User: The target is an ABC transporter Uup C-terminal domain-containing protein from Anaerolineae, possibly just one domain of it: MADKSSDSYDKVRLYRELVLKYEEIDAEIDALIMAVSGAPDKLSSTERDRYRELARRRDELQNEMRWLEQQLMGEDDPDKTE

The starting binder is an antibody Fv, numbered sequentially along each chain: VH: QVQLQESGPGLVAPSQSLSITCTVSGFSLTDHDVNWVRQPPGKGLEWLGMIGYDGSTNYNSALKSRLSISKDNSKSQVFLKMNSLHTDDTARYYCARERLGHYNYWGQGTTLTVSS VL: DIVLTQSPASLSASVGETVTITCRASGNIILLLAWYQQKQGKSPQLLVYSADFLADGVPSRFSGSGSGTQYSLKINSLQPEDFGSYYCQHGLNNIFTFGGGTKLEIK

In silico complex, binder last:
Amino acid sequence: MADKSSDSYDKVRLYRELVLKYEEIDAEIDALIMAVSGAPDKLSSTERDRYRELARRRDELQNEMRWLEQQLMGEDDPDKTE
Amino acid sequence: QVQLQESGPGLVAPSQSLSITCTVSGFSLTDHDVNWVRQPPGKGLEWLGMIGYDGSTNYNSALKSRLSISKDNSKSQVFLKMNSLHTDDTARYYCARERLGHYNYWGQGTTLTVSS
Amino acid sequence: DIVLTQSPASLSASVGETVTITCRASGNIILLLAWYQQKQGKSPQLLVYSADFLADGVPSRFSGSGSGTQYSLKINSLQPEDFGSYYCQHGLNNIFTFGGGTKLEIK
Repeated sequence: MADKSSDSYDKVRLYRELVLKYEEIDAEIDALIMAVSGAPDKLSSTERDRYRELARRRDELQNEMRWLEQQLMGEDDPDKTE
Repeated sequence: QVQLQESGPGLVAPSQSLSITCTVSGFSLTDHDVNWVRQPPGKGLEWLGMIGYDGSTNYNSALKSRLSISKDNSKSQVFLKMNSLHTDDTARYYCARERLGHYNYWGQGTTLTVSS
Repeated sequence: DIVLTQSPASLSASVGETVTITCRASGNIILLLAWYQQKQGKSPQLLVYSADFLADGVPSRFSGSGSGTQYSLKINSLQPEDFGSYYCQHGLNNIFTFGGGTKLEIK
């Protein structure tokens, strides 16, 4: 069905989009944590809720990125064709 | 502001052990991985090892038998220990915050001299 | 393990010139390559990540490129503050490695 080159191109493009989203989320986490000198337990209730949501989204992105890395390495790495 | 600062003994005799502390601020060690990198005088950068946000560790395979990395999340400190020092271990030692396989913040480094 | 081979080991160029530094990986690194600048006596600073994303605050005269095993850092219109050492670096699966470095001297 799908061309392998087209599939690899789509996965690389998606991976790069996820990198940018991860950077955005991580910057927002940095901003929240810097406001309390690196002590998350000093966040207000509203800030803690936002922090938890951001951390959840970051973890989801990281998991998806790890999956894409494995797919891209397997497609382009002969050692991964075992 | 995200900051990392290394502190260590400065001068150590051969065969003894090194202990360097990286103190971080502006971020939590439960959010980011920290890596250790060294640079001998006039030479390039060498990766030593890492400790993950979850406490997992990995080390440069050539140095693994002599290295130990640990942390204390509540004190915002990461620790590097290296045993059986040689004069070749003379270098500037850095800690760096890792993100997606690269280092976006570095400490200023601390110099270790291994000499009798 | 991935080995990064950086070239040239050193180069000299004049202000206003364009230079290119290359980094070759021993295997496919799927764009997971970063570039750092280290000025004399200072810590390394991130210039480029993921092969061609420019880090915040880095001048647009710096650009990264490459894919597979071949990567480059290009510096257009060199400025006096660009002299120093440059390193490529790869990291994946909690394993990291650096290239040997390139020393850039400004005439």

Where do they meet?

Advisor: On a largely helical surface. The heavy chain faces the target's acidic Glu23, Asp26 and Asp30, along with Tyr22, Tyr51 and Arg58. The light chain covers the target's Tyr15, Arg16, Val19, Leu20 and Glu23, and a patch from Glu69 to Asp76. All structures and binding effects here are computed, not measured.

User: Does mutating heavy arginine 99 to isoleucine make a better or worse predicted binder?

Advisor: A far worse one. In CDR-H3, Arg99 lies against the target's Tyr22 and forms salt bridges with Glu23 and Asp26. Isoleucine is shorter and uncharged, probably a poor match for these acids, and the candidate has no reliable pose.

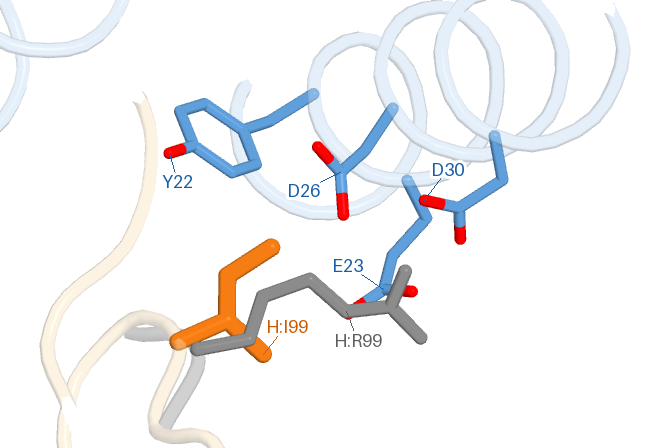
Heavy arginine 99 (gray) to isoleucine (orange), overlaid on the parent pose, with target Tyr22, Glu23, Asp26 and Asp30 in blue. Here and below, any dashes link polar atoms that lie close in one sampled model; a bond that most other predictions lack is treated as absent in the text.

User: Does light tyrosine 49 to valine tighten or loosen the modelled complex?

Advisor: It loosens it greatly. Framework residue Tyr49 rests on the target's Val19 and Glu23. With valine the binding arrangement becomes uncertain, perhaps because so short a side chain cannot reach that helix.

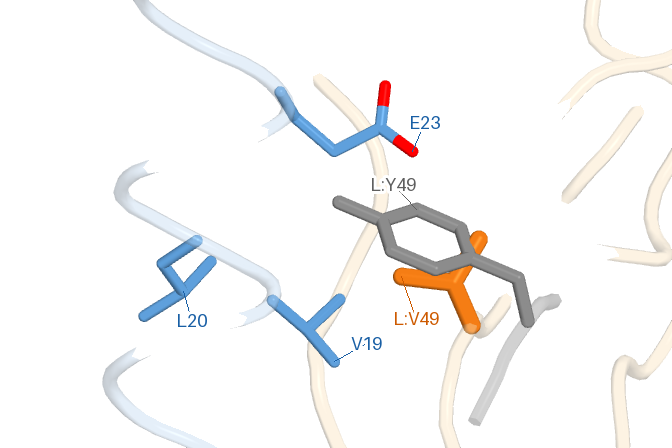
Light tyrosine 49 to valine, with target Val19, Leu20 and Glu23.

User: Does heavy arginine 99 to tyrosine undermine what the parent sequence does well?

Advisor: Yes, predicted binding falls steeply, with no dependable pose. Tyrosine offers bulk and a hydroxyl but cannot form salt bridges with the target's Glu23 and Asp26. Taken with isoleucine, this suggests that positive charge matters here.

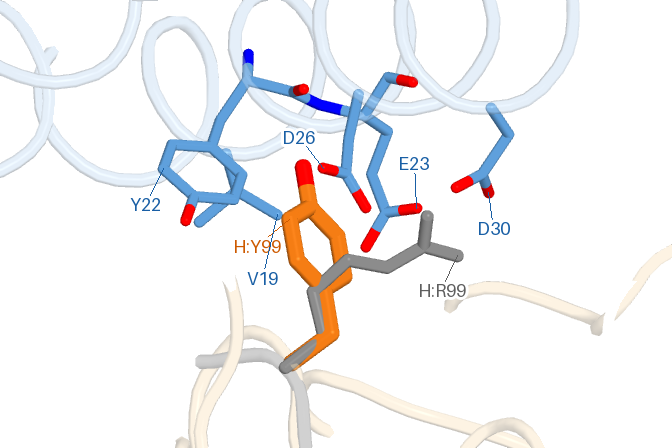
Heavy arginine 99 to tyrosine, overlaid on the parent pose, with target Tyr22, Glu23 and Asp26.

User: Should I expect light asparagine 28 to glutamate to leave binding intact?

Advisor: No, expect a large change for the worse. Asn28 in CDR-L1 hydrogen bonds to the target's Asp76. Glutamate replaces an amide donor with a negative charge that would likely repel that aspartate, and no trustworthy pose emerges.

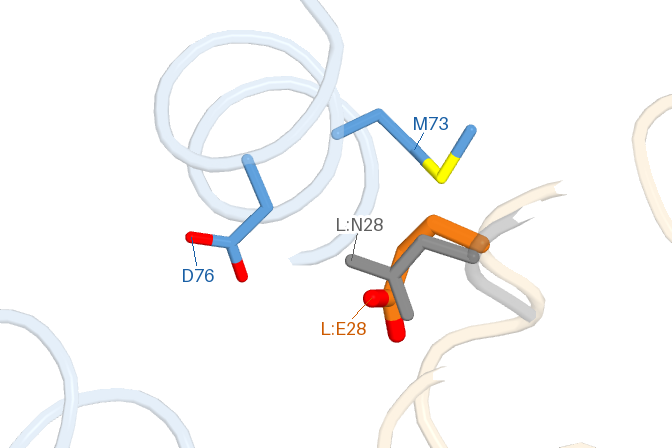
Light asparagine 28 to glutamate, overlaid on the parent pose, with target Met73 and Asp76.

User: Say whether light aspartate 52 to tryptophan raises predicted binding.

Advisor: It doesn't; it lowers it sharply. Asp52 in CDR-L2 makes a salt bridge with the target's Arg16. Tryptophan removes the charge and adds a large ring. Either could be responsible, since the model cannot place this candidate with confidence.

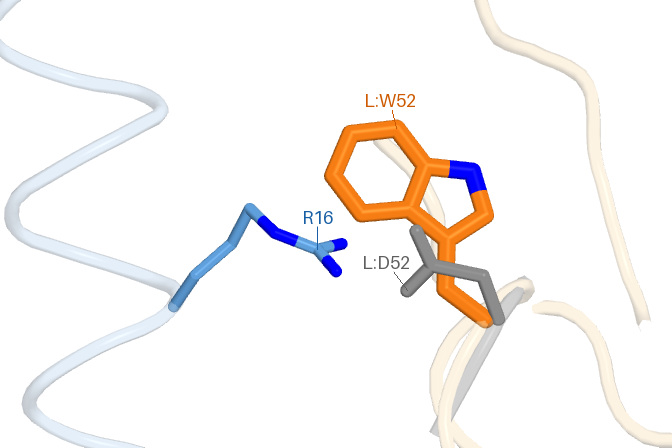
Light aspartate 52 to tryptophan, overlaid on the parent pose, with target Arg16.

User: Is the predicted binder better or worse with heavy serine 28 to threonine plus light leucine 92 to alanine?

Advisor: Neither; it stays comparable. In CDR-H1, threonine touches the target's Pro40 just as serine does. In CDR-L3, alanine gives up leucine's packing on the target's Glu69 and Met73, so that packing seems dispensable, unless threonine compensates. The starting design remains the parent sequence.

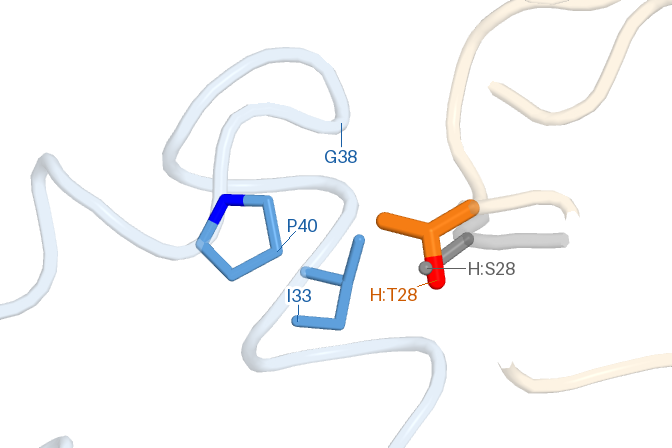
Heavy serine 28 to threonine, with target Ile33, Gly38 and Pro40.

User: In the model, does light leucine 32 to isoleucine tighten or loosen the complex?

Advisor: It tightens it, and this candidate becomes the parent sequence. Both residues sit against the target's Tyr15, so the contacts don't explain the gain. Isoleucine branches closer to the backbone, which may improve the fit or steady CDR-L1.

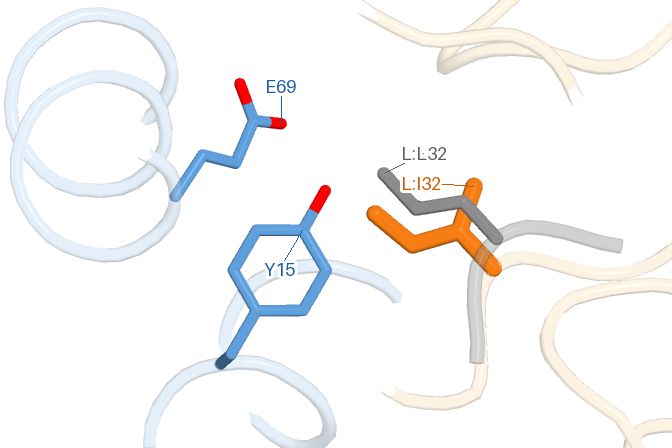
Light leucine 32 to isoleucine, with target Tyr15 and Glu69.

User: Does light leucine 31 to asparagine undermine the parent sequence?

Advisor: Yes, predicted binding weakens. Leu31 in CDR-L1 leans on the target's Arg16, whereas asparagine holds no lasting contact. Arginine has a long hydrocarbon stem, which plausibly suits a nonpolar neighbor better than a small amide.

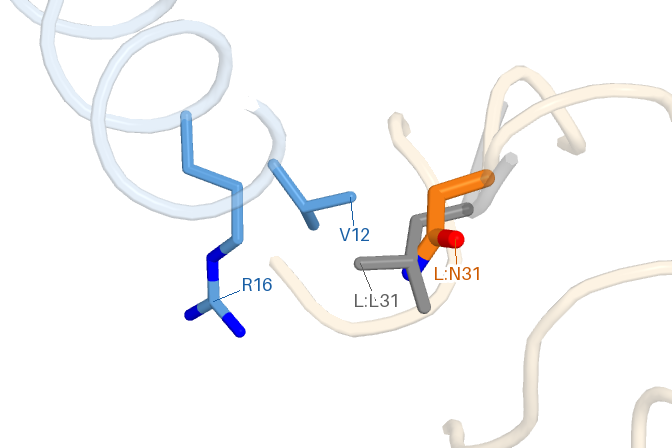
Light leucine 31 to asparagine, with target Val12 and Arg16.

User: Should I expect heavy leucine 100 to histidine to change binding?

Advisor: No, expect it to stay about the same. Leu100 in CDR-H3 nestles against the target's Val19, Tyr22 and Met65. Histidine loses Val19 but keeps the others, which is apparently enough. The parent sequence retains leucine.

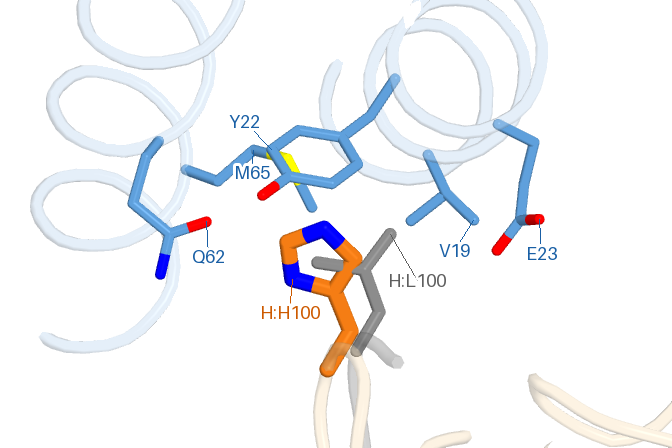
Heavy leucine 100 to histidine, with target Val19, Tyr22 and Met65.

User: Say whether light leucine 92 to phenylalanine raises binding.

Advisor: It doesn't; predicted binding is flat, and leucine stays. The ring meets the same target residues, Glu69 and Met73. Together with the alanine candidate, this suggests that size matters little here.

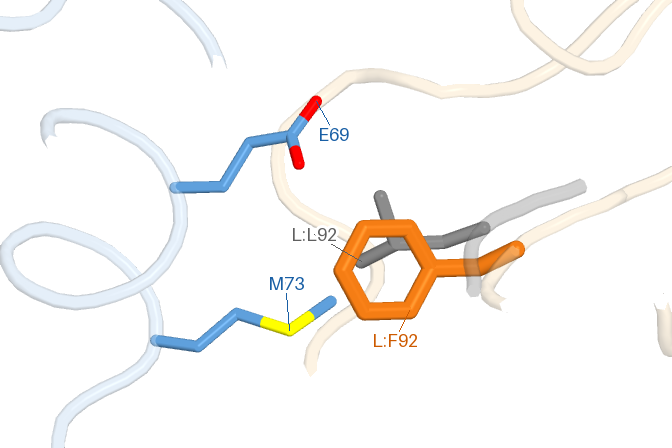
Light leucine 92 to phenylalanine, with target Glu69 and Met73.

User: Does light isoleucine 32 to proline give a better or worse binder?

Advisor: A far worse one, by prediction. Ile32 contacts the target's Tyr15, while the proline candidate has no credible pose. Proline restricts the backbone and lacks an amide hydrogen, so it may distort CDR-L1 in a way that leucine and isoleucine don't.

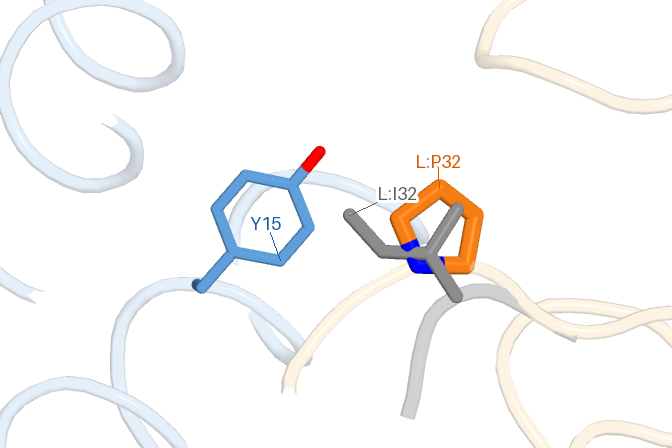
Light isoleucine 32 to proline, with target Tyr15.

User: Does light isoleucine 30 to leucine tighten or loosen the computed complex?

Advisor: It loosens it. Leucine keeps this CDR-L1 position against the target's Glu69, Leu72 and Met73, but light Leu92 loses touch with Glu69 and Met73. Since Leu92's packing appears dispensable, that is an incomplete explanation. Isoleucine's shape may simply fit this patch better.

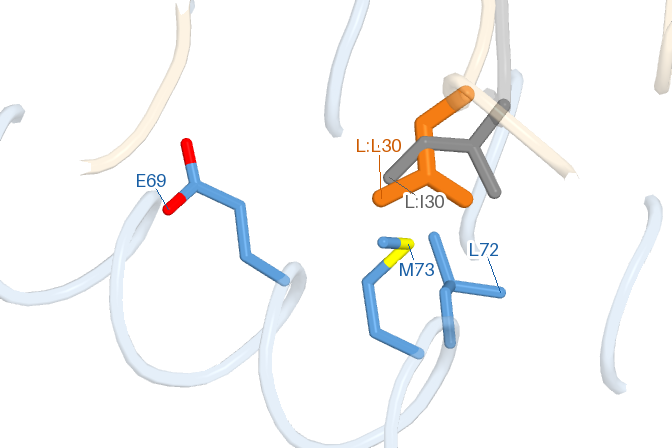
Light isoleucine 30 to leucine, with target Glu69, Leu72 and Met73.

User: Does light tyrosine 49 to arginine undermine what the parent sequence does well?

Advisor: No, it builds on it with a large predicted gain, and is carried forward. Arginine gives up tyrosine's contact with the target's Val19 but stays against Glu23 and adds a salt bridge to it. Meanwhile, heavy Arg99 loses its own bridge to Glu23, and light Leu92 leaves the target's Met73. The likely advantage is that arginine has the reach valine lacks, plus a charge that complements the glutamate.

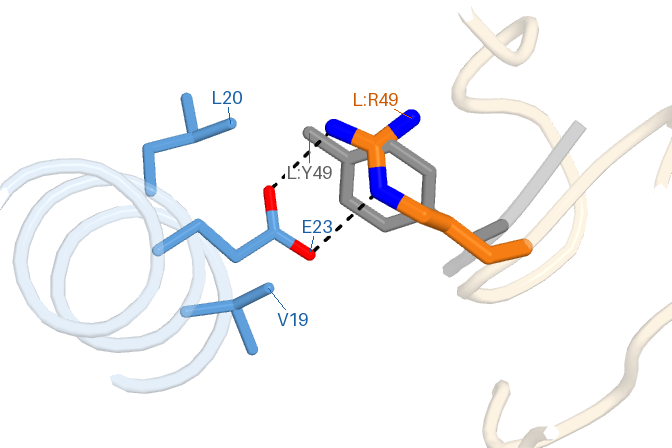
Light tyrosine 49 to arginine, with target Val19, Leu20 and Glu23.

User: Should I expect heavy arginine 97 to glutamate to leave binding intact?

Advisor: No, expect it to be much worse. In the current parent sequence, Arg97 in CDR-H3 pairs with the target's Asp30. Glutamate makes no stable contact, presumably repelled by the acidic surface. Heavy Arg99 picks up Asp30 but stops packing on the target's Tyr22 and Glu23, and heavy His32 loses its hydrogen bond to the target's Asp26.

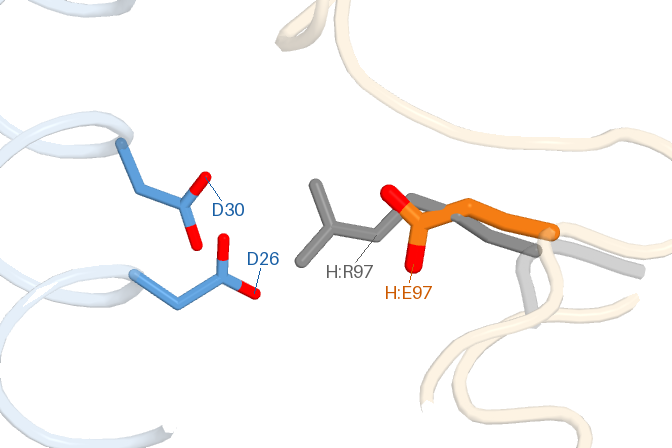
Heavy arginine 97 to glutamate, with target Asp26 and Asp30.

User: Say whether heavy aspartate 31 to glutamate, together with light leucine 31 to asparagine, raises predicted binding.

Advisor: It doesn't; it lowers it. In CDR-H1, glutamate preserves aspartate's hydrogen bond to the target's Tyr51 and salt bridge with Arg58, and adds packing on Ile33 and Tyr51. Heavy Arg99, though, no longer packs on the target's Glu23 and Asp26, and light Asn31 only grazes Arg16. The asparagine is unfavorable alone in an earlier candidate and could explain this drop, so glutamate's own effect is unresolved.

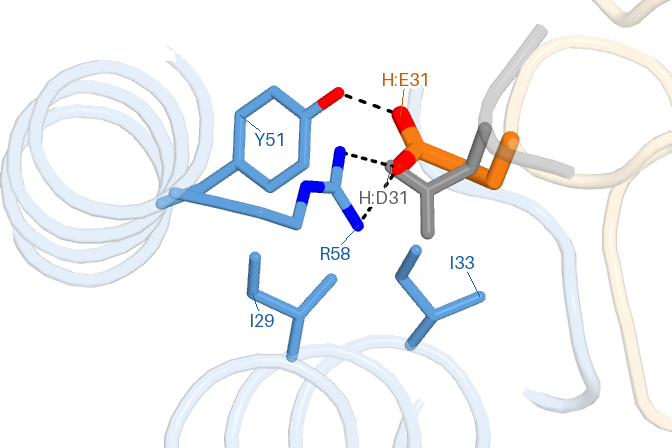
Heavy aspartate 31 to glutamate, with target Ile33, Tyr51 and Arg58.

User: Do heavy serine 28 to threonine and heavy tyrosine 53 to arginine make a better or worse binder?

Advisor: A better one in the prediction, and both join the parent sequence. In CDR-H2, Tyr53 has no consistent contact, whereas arginine forms a salt bridge with the target's Asp59 and a hydrogen bond with Gln62, despite the like charge of nearby Arg58. Thr28 trades the target's Pro40 for glancing contact with Ile33, Gly38 and Tyr51. Heavy Asp31 gains a backbone hydrogen bond with the target's Arg58, and heavy His32 switches from Asp26 to Asp30. Arginine's new bonds are a plausible cause, but neither mutation is tested alone.

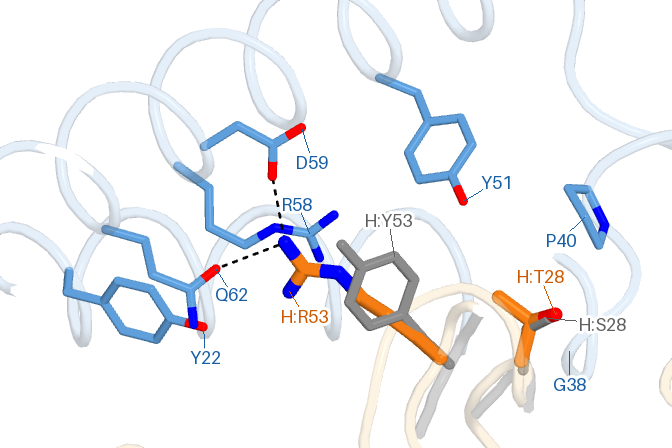
Heavy serine 28 to threonine and heavy tyrosine 53 to arginine, with target Gly38, Pro40, Arg58, Asp59 and Gln62.

User: Do heavy arginine 53 to lysine and heavy leucine 100 to asparagine tighten or loosen the modelled complex?

Advisor: Neither; it holds about as well, so the parent sequence stands. Lysine keeps the salt bridge to the target's Asp59 but drops Gln62. Asparagine loses the target's Val19, retains Tyr22 and Met65, and hydrogen bonds to Arg66. Heavy His32 also loses its bond to the target's Asp30. Both mutated positions look adaptable, although gains and losses may be cancelling.

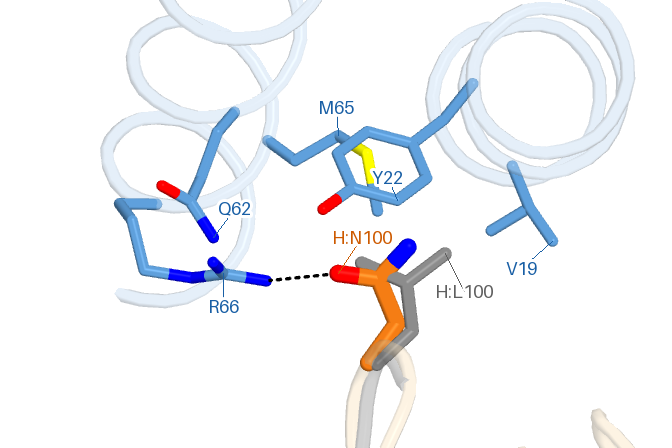
Heavy leucine 100 to asparagine, with target Val19, Tyr22, Met65 and Arg66.

User: Does heavy aspartate 31 to arginine undermine the parent sequence?

Advisor: Yes, predicted binding drops severely. Arginine forms salt bridges with the target's Asp26 and Asp30 and touches Ile29, but forfeits aspartate's bonds to Tyr51 and Arg58 and puts positive charge beside Arg58. Heavy Arg99 also stops packing on Asp26. The new bridges probably compete for acids that CDR-H3 already engages.

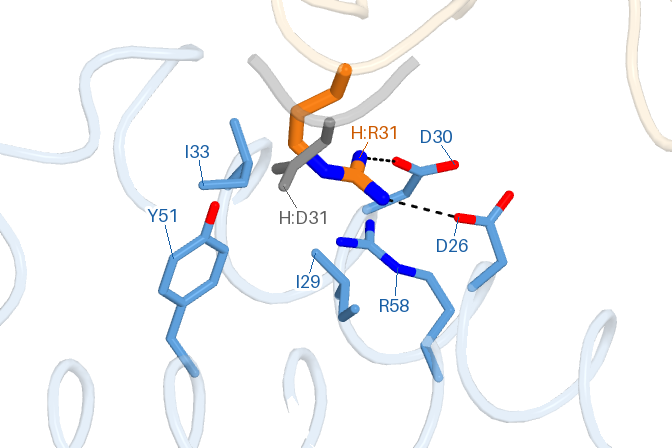
Heavy aspartate 31 to arginine, with target Asp26, Asp30, Tyr51 and Arg58.

User: Which design is best overall?

Advisor: The one with heavy Thr28 and Arg53 and light Ile32 and Arg49. It has a confidently modelled interface and is predicted to bind far better than the starting design: VH: QVQLQESGPGLVAPSQSLSITCTVSGFTLTDHDVNWVRQPPGKGLEWLGMIGRDGSTNYNSALKSRLSISKDNSKSQVFLKMNSLHTDDTARYYCARERLGHYNYWGQGTTLTVSS VL: DIVLTQSPASLSASVGETVTITCRASGNIILILAWYQQKQGKSPQLLVRSADFLADGVPSRFSGSGSGTQYSLKINSLQPEDFGSYYCQHGLNNIFTFGGGTKLEIK

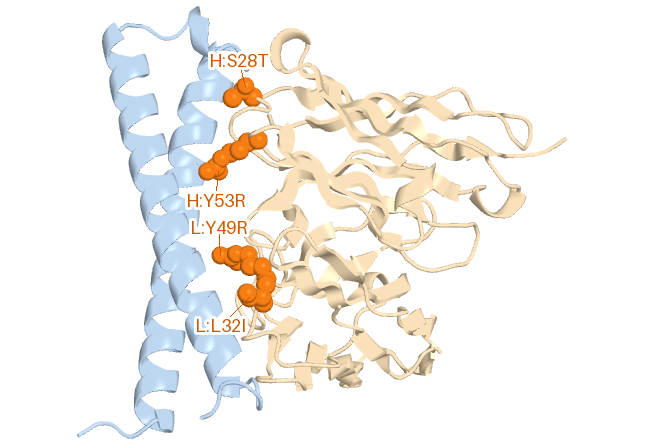
The final complex, with the target pale blue, the binder pale orange and the side chains that differ from the start as orange spheres.

User: What does this target want from a binder?

Advisor: The predictions favor charges matched to their immediate neighbors. The target's Glu23, Asp26 and Asp30 call for arginines at light 49, heavy 99 and heavy 97. Its Arg16 and Arg58 suit aspartates at light 52 and heavy 31, and its Asp76 suits the neutral amide of light Asn28. A positive residue at heavy 53, facing the target's Asp59, looks useful, though the evidence comes from paired mutations.

In CDR-L1 they favor precise nonpolar shapes: Ile30 on the target's Glu69, Leu72 and Met73, Leu31 on Arg16, and Ile32 on Tyr15. Heavy 28, heavy 100 and light 92 appear more forgiving.

They argue against acids at light 28 or heavy 97, uncharged replacements at heavy 99 or light 52, a short side chain at light 49, a small polar one at light 31, and proline at light 32. Even on this acidic target, they disfavor arginine at heavy 31, where new salt bridges come at the cost of the bonds to the target's Tyr51 and Arg58.